Engineer: The target is acylphosphatase from Bacillaceae: MIRYEAIISGRVQGVGFRVFTQAQAVERSLTGWVKNEANGDVHLEVQGEEATVYRFLDRVKQAQFPAKVDSFQTTKLDTVENEKDFKIK

The starting minibinder is: SRIKRLIARHKALGAEMWRLIDAKTGLERLKELLEKFRKTVEEFKKIAPPEMVEDFEMGVKKVEEYVKKNQ

Backbone model:
């Protein structure tokens, strides 16, 4: 089990990006959350099986048009206990 | 399902609009698409989770601001 934070910049708000991100996490049985930041970024945390987390991050980084990822900054975090879902905040 | 069909329609409209915006062309076509785009959000409000509606409403606002600025 690993956990990652990602800070994502580009055309990532108002283009279905958070909904897409949640769908990708749920499909892979990952937990965490995704939210819009006031500066226009999207901020997420994701937790699950290591290889699956990496595949998720790659998939989100390659988001489909009209979303456009210009920057994708990741940081490894400590895992959390008892997280059951992946929420849009 | 109905929600999946609305998501697909909203997504297709959004993609065509953003192609026009990125190409800086087709303002009259864009206005036509925007009306259809707004209608998908109205239908969405009836059956979708609030967080999903919020994202779609933000999408409408962004295209509206573009159209307003480029008239």

Analyst: All structures and outcomes here are computed from predictions of the binding interface, not measured.

Engineer: Round one changes binder histidine 10 to methionine and methionine 52 to isoleucine. His10 has no steady target contact, while Met52 rests against target Val19. What happens?

Analyst: The pair is superior by the score and becomes the running best. Met10 makes no steady contact either, Ile52 still meets target Val19, and binder Asp55 now leans on target Gly16. Neither change can be credited alone.

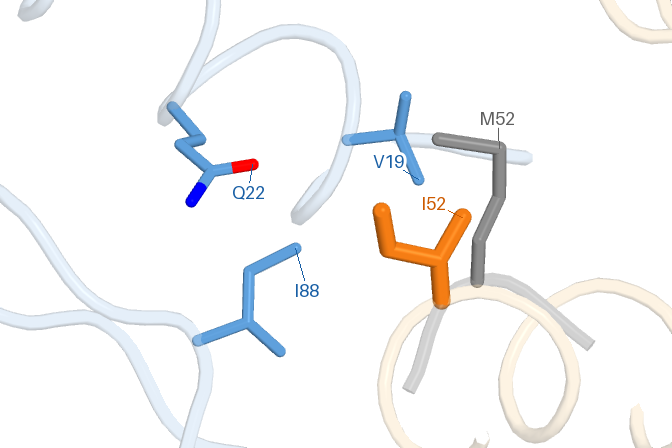
Methionine 52 to isoleucine near target Val19, Gln22 and Ile88, with the old side chain gray, the new one orange and target residues blue. Only one of the repeated predictions is pictured each time, with dashes for its possible hydrogen bonds; the text counts only contacts that most of the models share.

Engineer: What about tryptophan 18 to methionine with glycine 59 to methionine? Trp18, in helix 1, contacts target Arg11, Phe65 and Pro66; Gly59, in helix 3, grazes target Gly14.

Analyst: A large predicted loss, so both are dropped. Met18 keeps those partners and Met59 reaches target Gly14 and Val15. Despite new hydrogen bonds elsewhere, binder Asp55 loses its bonds to the target backbone at Gly14 and Gly16, which may contribute.

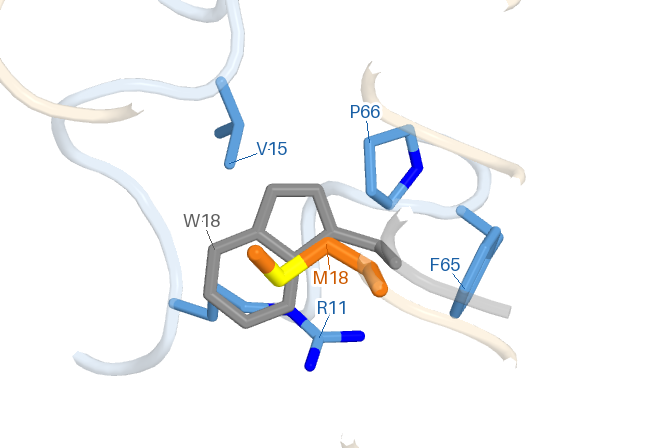
Tryptophan 18 to methionine beside target Arg11, Val15, Phe65 and Pro66.

Engineer: And tryptophan 18 to methionine alone, on that same patch?

Analyst: Far inferior by the score, so Trp18 stays. Methionine reaches the same residues, but probably cannot cover them as a broad aromatic ring does. Binder Asp55 also loses hold of target Gly14.

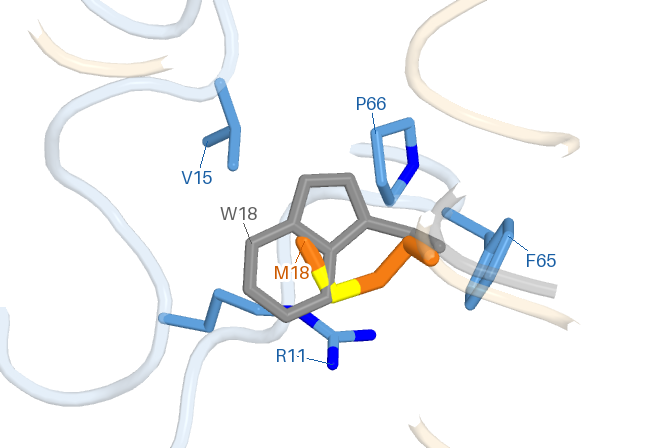
Tryptophan 18 to methionine alone, with target Arg11, Val15, Phe65 and Pro66.

Engineer: Next is aspartate 22 to tyrosine. Asp22, in helix 1, forms a salt bridge with target Arg11.

Analyst: That is computed to be strongly unfavorable and is discarded. The binder can no longer be placed reliably, suggesting that the charge pair helps anchor it.

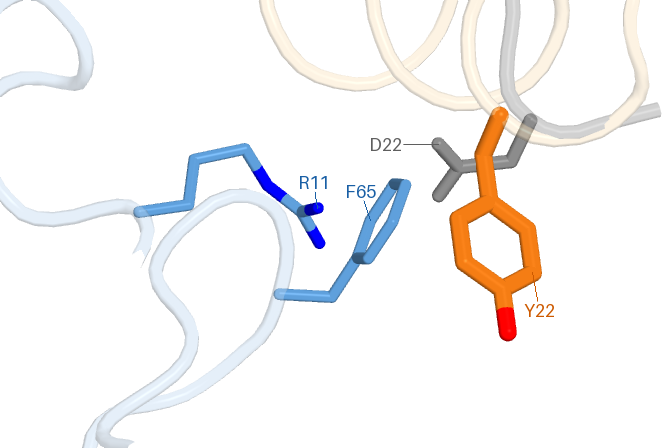
Aspartate 22 to tyrosine near target Arg11 and Phe65.

Engineer: How does lysine 11 to tyrosine fare? Lys11, also in helix 1, has no stable contact with the target.

Analyst: It brings a predicted gain and joins the running best. Tyr11 lies against target Gly16 and hydrogen-bonds to the backbone there and at Phe20. Its ring and hydroxyl probably suit the backbone that glycine leaves exposed.

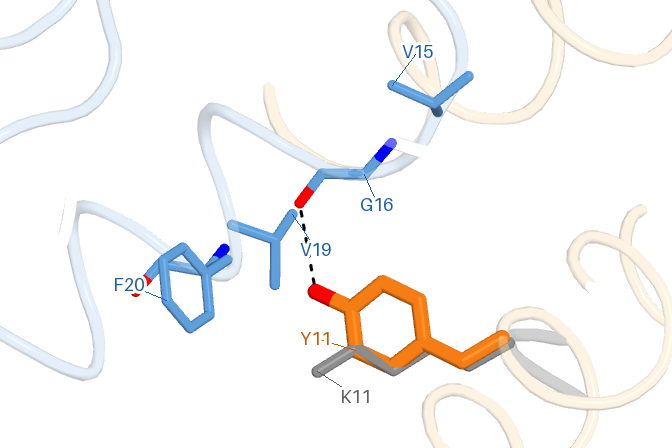
Lysine 11 to tyrosine with target Val15, Gly16, Val19 and Phe20.

Engineer: Round six changes isoleucine 52 to methionine and lysine 62 to methionine, both in helix 3. Ile52 contacts target Val19, and Lys62 only brushes target Gln13.

Analyst: Together they are computed to be favorable, and both carry forward. The restored Met52 keeps target Val19, while Met62 settles against target Gly14. An uncharged chain may fit that loop better, though its effect is not isolated.

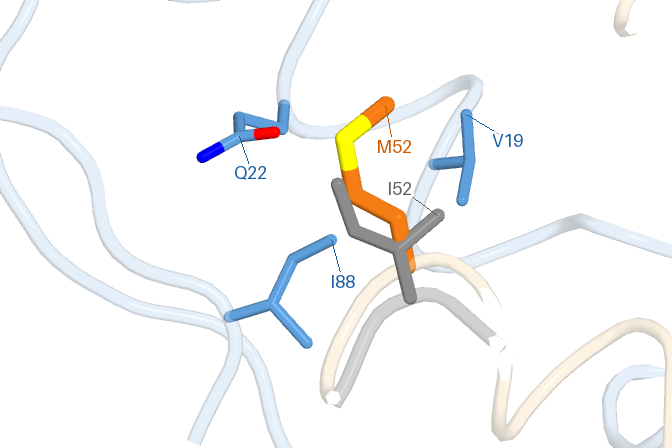
Isoleucine 52 to methionine beside target Val19, Gln22 and Ile88.

Engineer: What of methionine 52 to isoleucine with phenylalanine 56 to serine? Both old residues touch target Val19, and Phe56 also covers target Gly16.

Analyst: The result is inferior by the score and is set aside. Ile52 keeps its partner, but Ser56 has no steady one, and binder Tyr11 shifts from target Gly16 and Phe20 to the loop around Phe65. The missing ring may have braced the tyrosine.

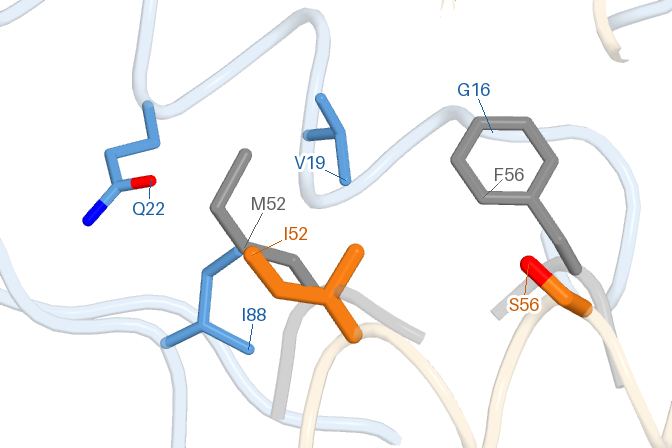
Methionine 52 to isoleucine and phenylalanine 56 to serine, near target Gly16 and Val19.

Engineer: And alanine 15 to phenylalanine? Ala15, in helix 1, sits against target Phe65.

Analyst: The score is about level, so Ala15 stays. Phe15 meets the same residue, and its extra bulk apparently adds little.

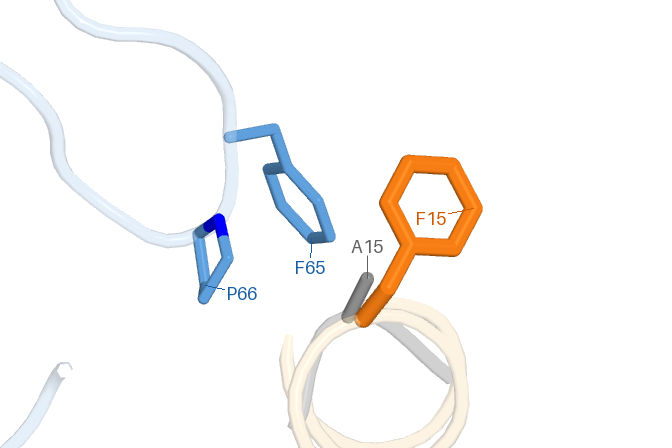
Alanine 15 to phenylalanine beside target Phe65 and Pro66.

Engineer: Round nine pairs glycine 14 to isoleucine with glycine 59 to tyrosine. Binder Gly14 skims target Pro66, and binder Gly59 skims the target's own Gly14.

Analyst: The predicted loss is large, and neither is kept. Both new side chains reach target Val15, and Tyr59 meets target Gly14 while binder Met62 loses it. Added bulk may crowd this loop.

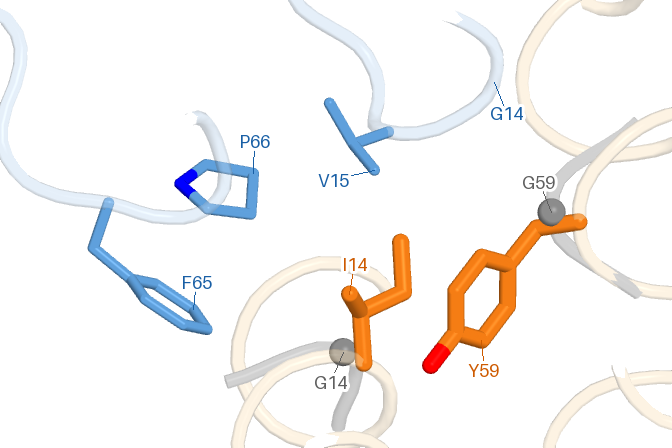
Glycine 59 to tyrosine and glycine 14 to isoleucine, with target Gly14, Val15 and Pro66.

Engineer: Next come isoleucine 7 to phenylalanine and aspartate 55 to asparagine. Ile7, in helix 1, touches target Val19. Asp55, in helix 3, now lies against target Gly16 and Arg18, hydrogen-bonds to the backbone of Arg18 and Val19, and forms a salt bridge with Arg18.

Analyst: This pair is far inferior by the score and is dropped. No reliable binding arrangement emerges. Losing the charge is a plausible cause, but Phe7 could also contribute.

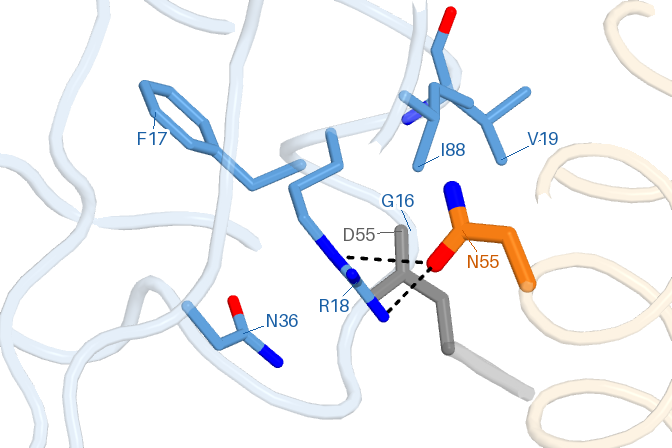
Aspartate 55 to asparagine near target Gly16, Phe17, Arg18 and Val19.

Engineer: What does aspartate 55 to threonine do alone, starting from those same contacts?

Analyst: It is computed to be strongly unfavorable, so Asp55 remains. Placement is again uncertain. Short, neutral threonine probably cannot replace a carboxylate that engages both backbone amides and arginine.

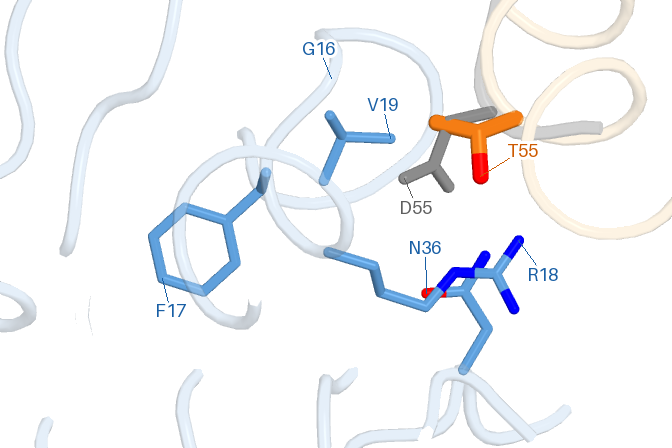
Aspartate 55 to threonine, laid onto the earlier design's pose, with target Gly16, Arg18 and Val19.

Engineer: And arginine 19 to valine? Binder Arg19 rests on target Phe65.

Analyst: Essentially a tie, leaving the running best as it is. Valine keeps that contact, so the charge seems dispensable.

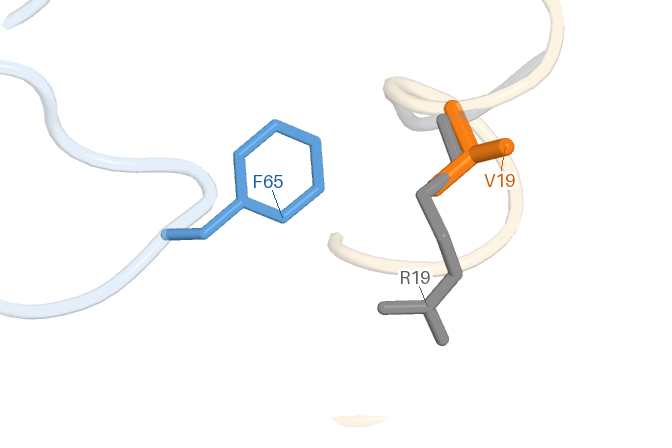
Arginine 19 to valine beside target Phe65.

Engineer: How about aspartate 55 to phenylalanine with phenylalanine 56 to methionine? Both old residues contact target Gly16 and Val19, and Asp55 pairs with target Arg18.

Analyst: A large predicted loss follows, and both are rejected. The binder sits differently, with Phe55 against target Gly16, Phe17, Phe20 and Pro66, and Met56 just grazing target Phe65. Nonpolar contacts apparently fail to replace the polar anchor, though two changes are involved.

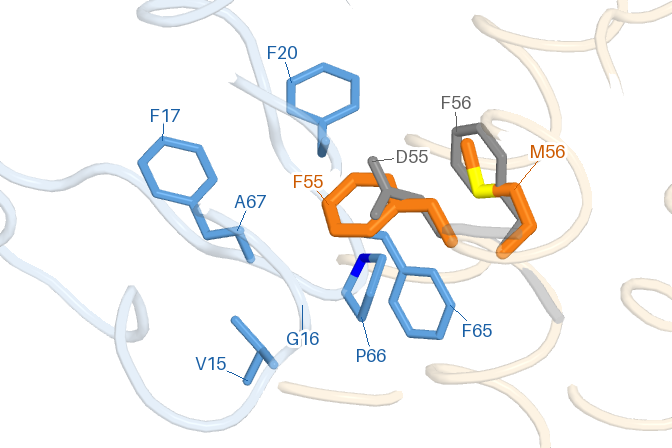
Aspartate 55 to phenylalanine and phenylalanine 56 to methionine, with the old binder laid onto the new pose, near target Gly16, Phe20 and Phe65.

Engineer: Round fourteen changes alanine 15 to valine and arginine 19 to lysine. Both old residues touch target Phe65.

Analyst: The score hardly moves, and neither carries forward. Both replacements still meet that ring, again suggesting tolerant positions.

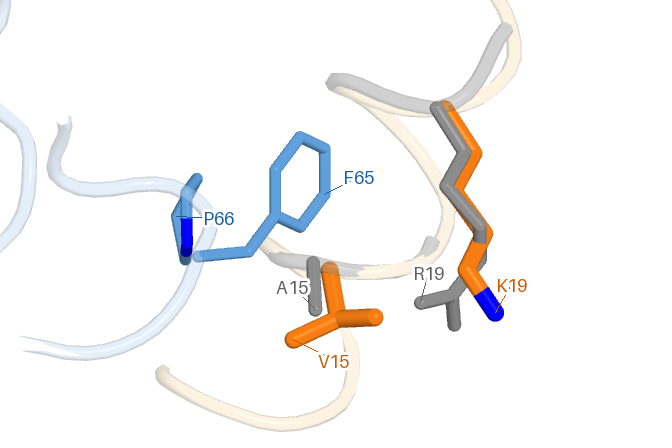
Alanine 15 to valine and arginine 19 to lysine, beside target Phe65 and Pro66.

Engineer: What about isoleucine 7 to valine with glutamate 54 to aspartate? Ile7 contacts target Val19, and Glu54, in helix 3, forms a salt bridge with target Arg18.

Analyst: They are computed to be about neutral, so the running best stands. The shorter side chains preserve both interactions, which likely explains it.

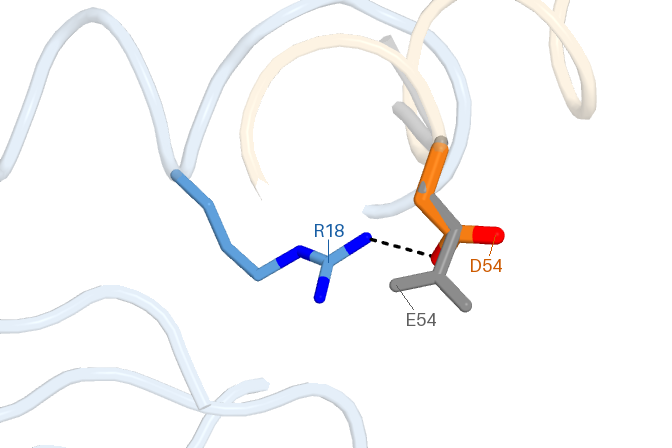
Glutamate 54 to aspartate with target Arg18.

Engineer: And tyrosine 11 to tryptophan with phenylalanine 56 to tryptophan? Tyr11 bonds to the target backbone at Gly16 and Phe20, while Phe56 covers target Gly16 and Val19.

Analyst: There is no clear predicted gain or loss, and neither is adopted. Trp11 spreads across target Gly16, Phe20, Gln64, Phe65 and Pro66, and Trp56 meets target Val15 and Gly16. Broader packing may offset the lost hydrogen bonds.

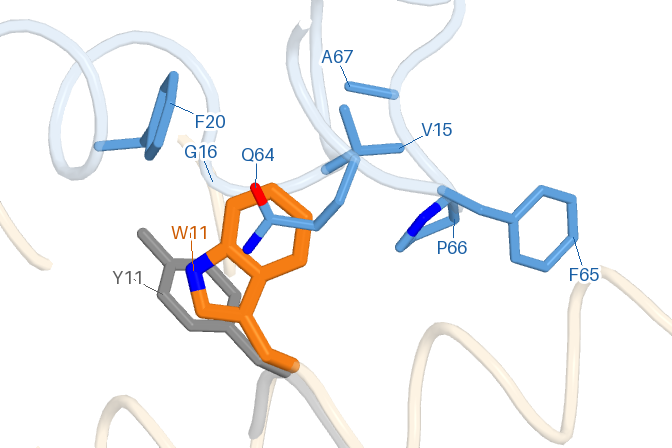
Tyrosine 11 to tryptophan near target Gly16, Phe20, Gln64, Phe65 and Pro66.

Engineer: Which design is best overall?

Analyst: The one from round six, far superior to the start by the score, with a confidently predicted interface. It differs from the start at Met10, Tyr11 and Met62: SRIKRLIARMYALGAEMWRLIDAKTGLERLKELLEKFRKTVEEFKKIAPPEMVEDFEMGVKMVEEYVKKNQ

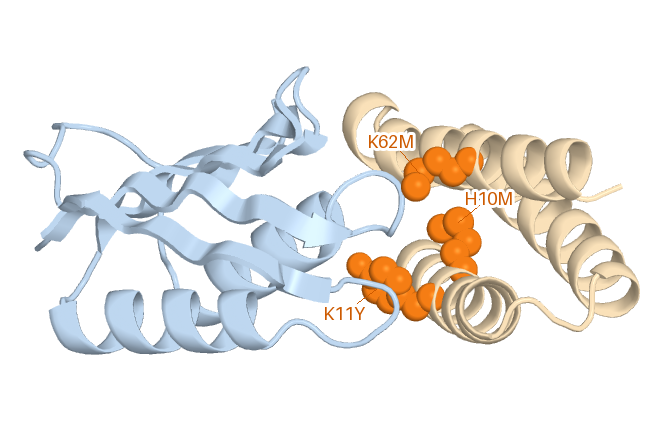
The final complex, with the target pale blue, the binder pale orange and side chains that differ from the start as orange spheres.

Engineer: What does this target want from a binder?

Analyst: The predictions favor acidic anchors: Asp22 for target Arg11, and Asp55 for target Arg18 and the neighboring backbone. They also favor aromatic rings, with Trp18 over target Arg11, Phe65 and Pro66, Tyr11 at target Gly16, and probably Phe56 beside it. Nonpolar residues at binder positions 7 and 52 cover target Val19, an acid at 54 pairs with target Arg18, and Met62 may help at target Gly14.

Binder positions 15 and 19 tolerate the substitutions tried. The predictions argue against replacing either anchor with a neutral residue, giving up the ring at 18 or possibly 56, and enlarging binder Gly14 and Gly59 together.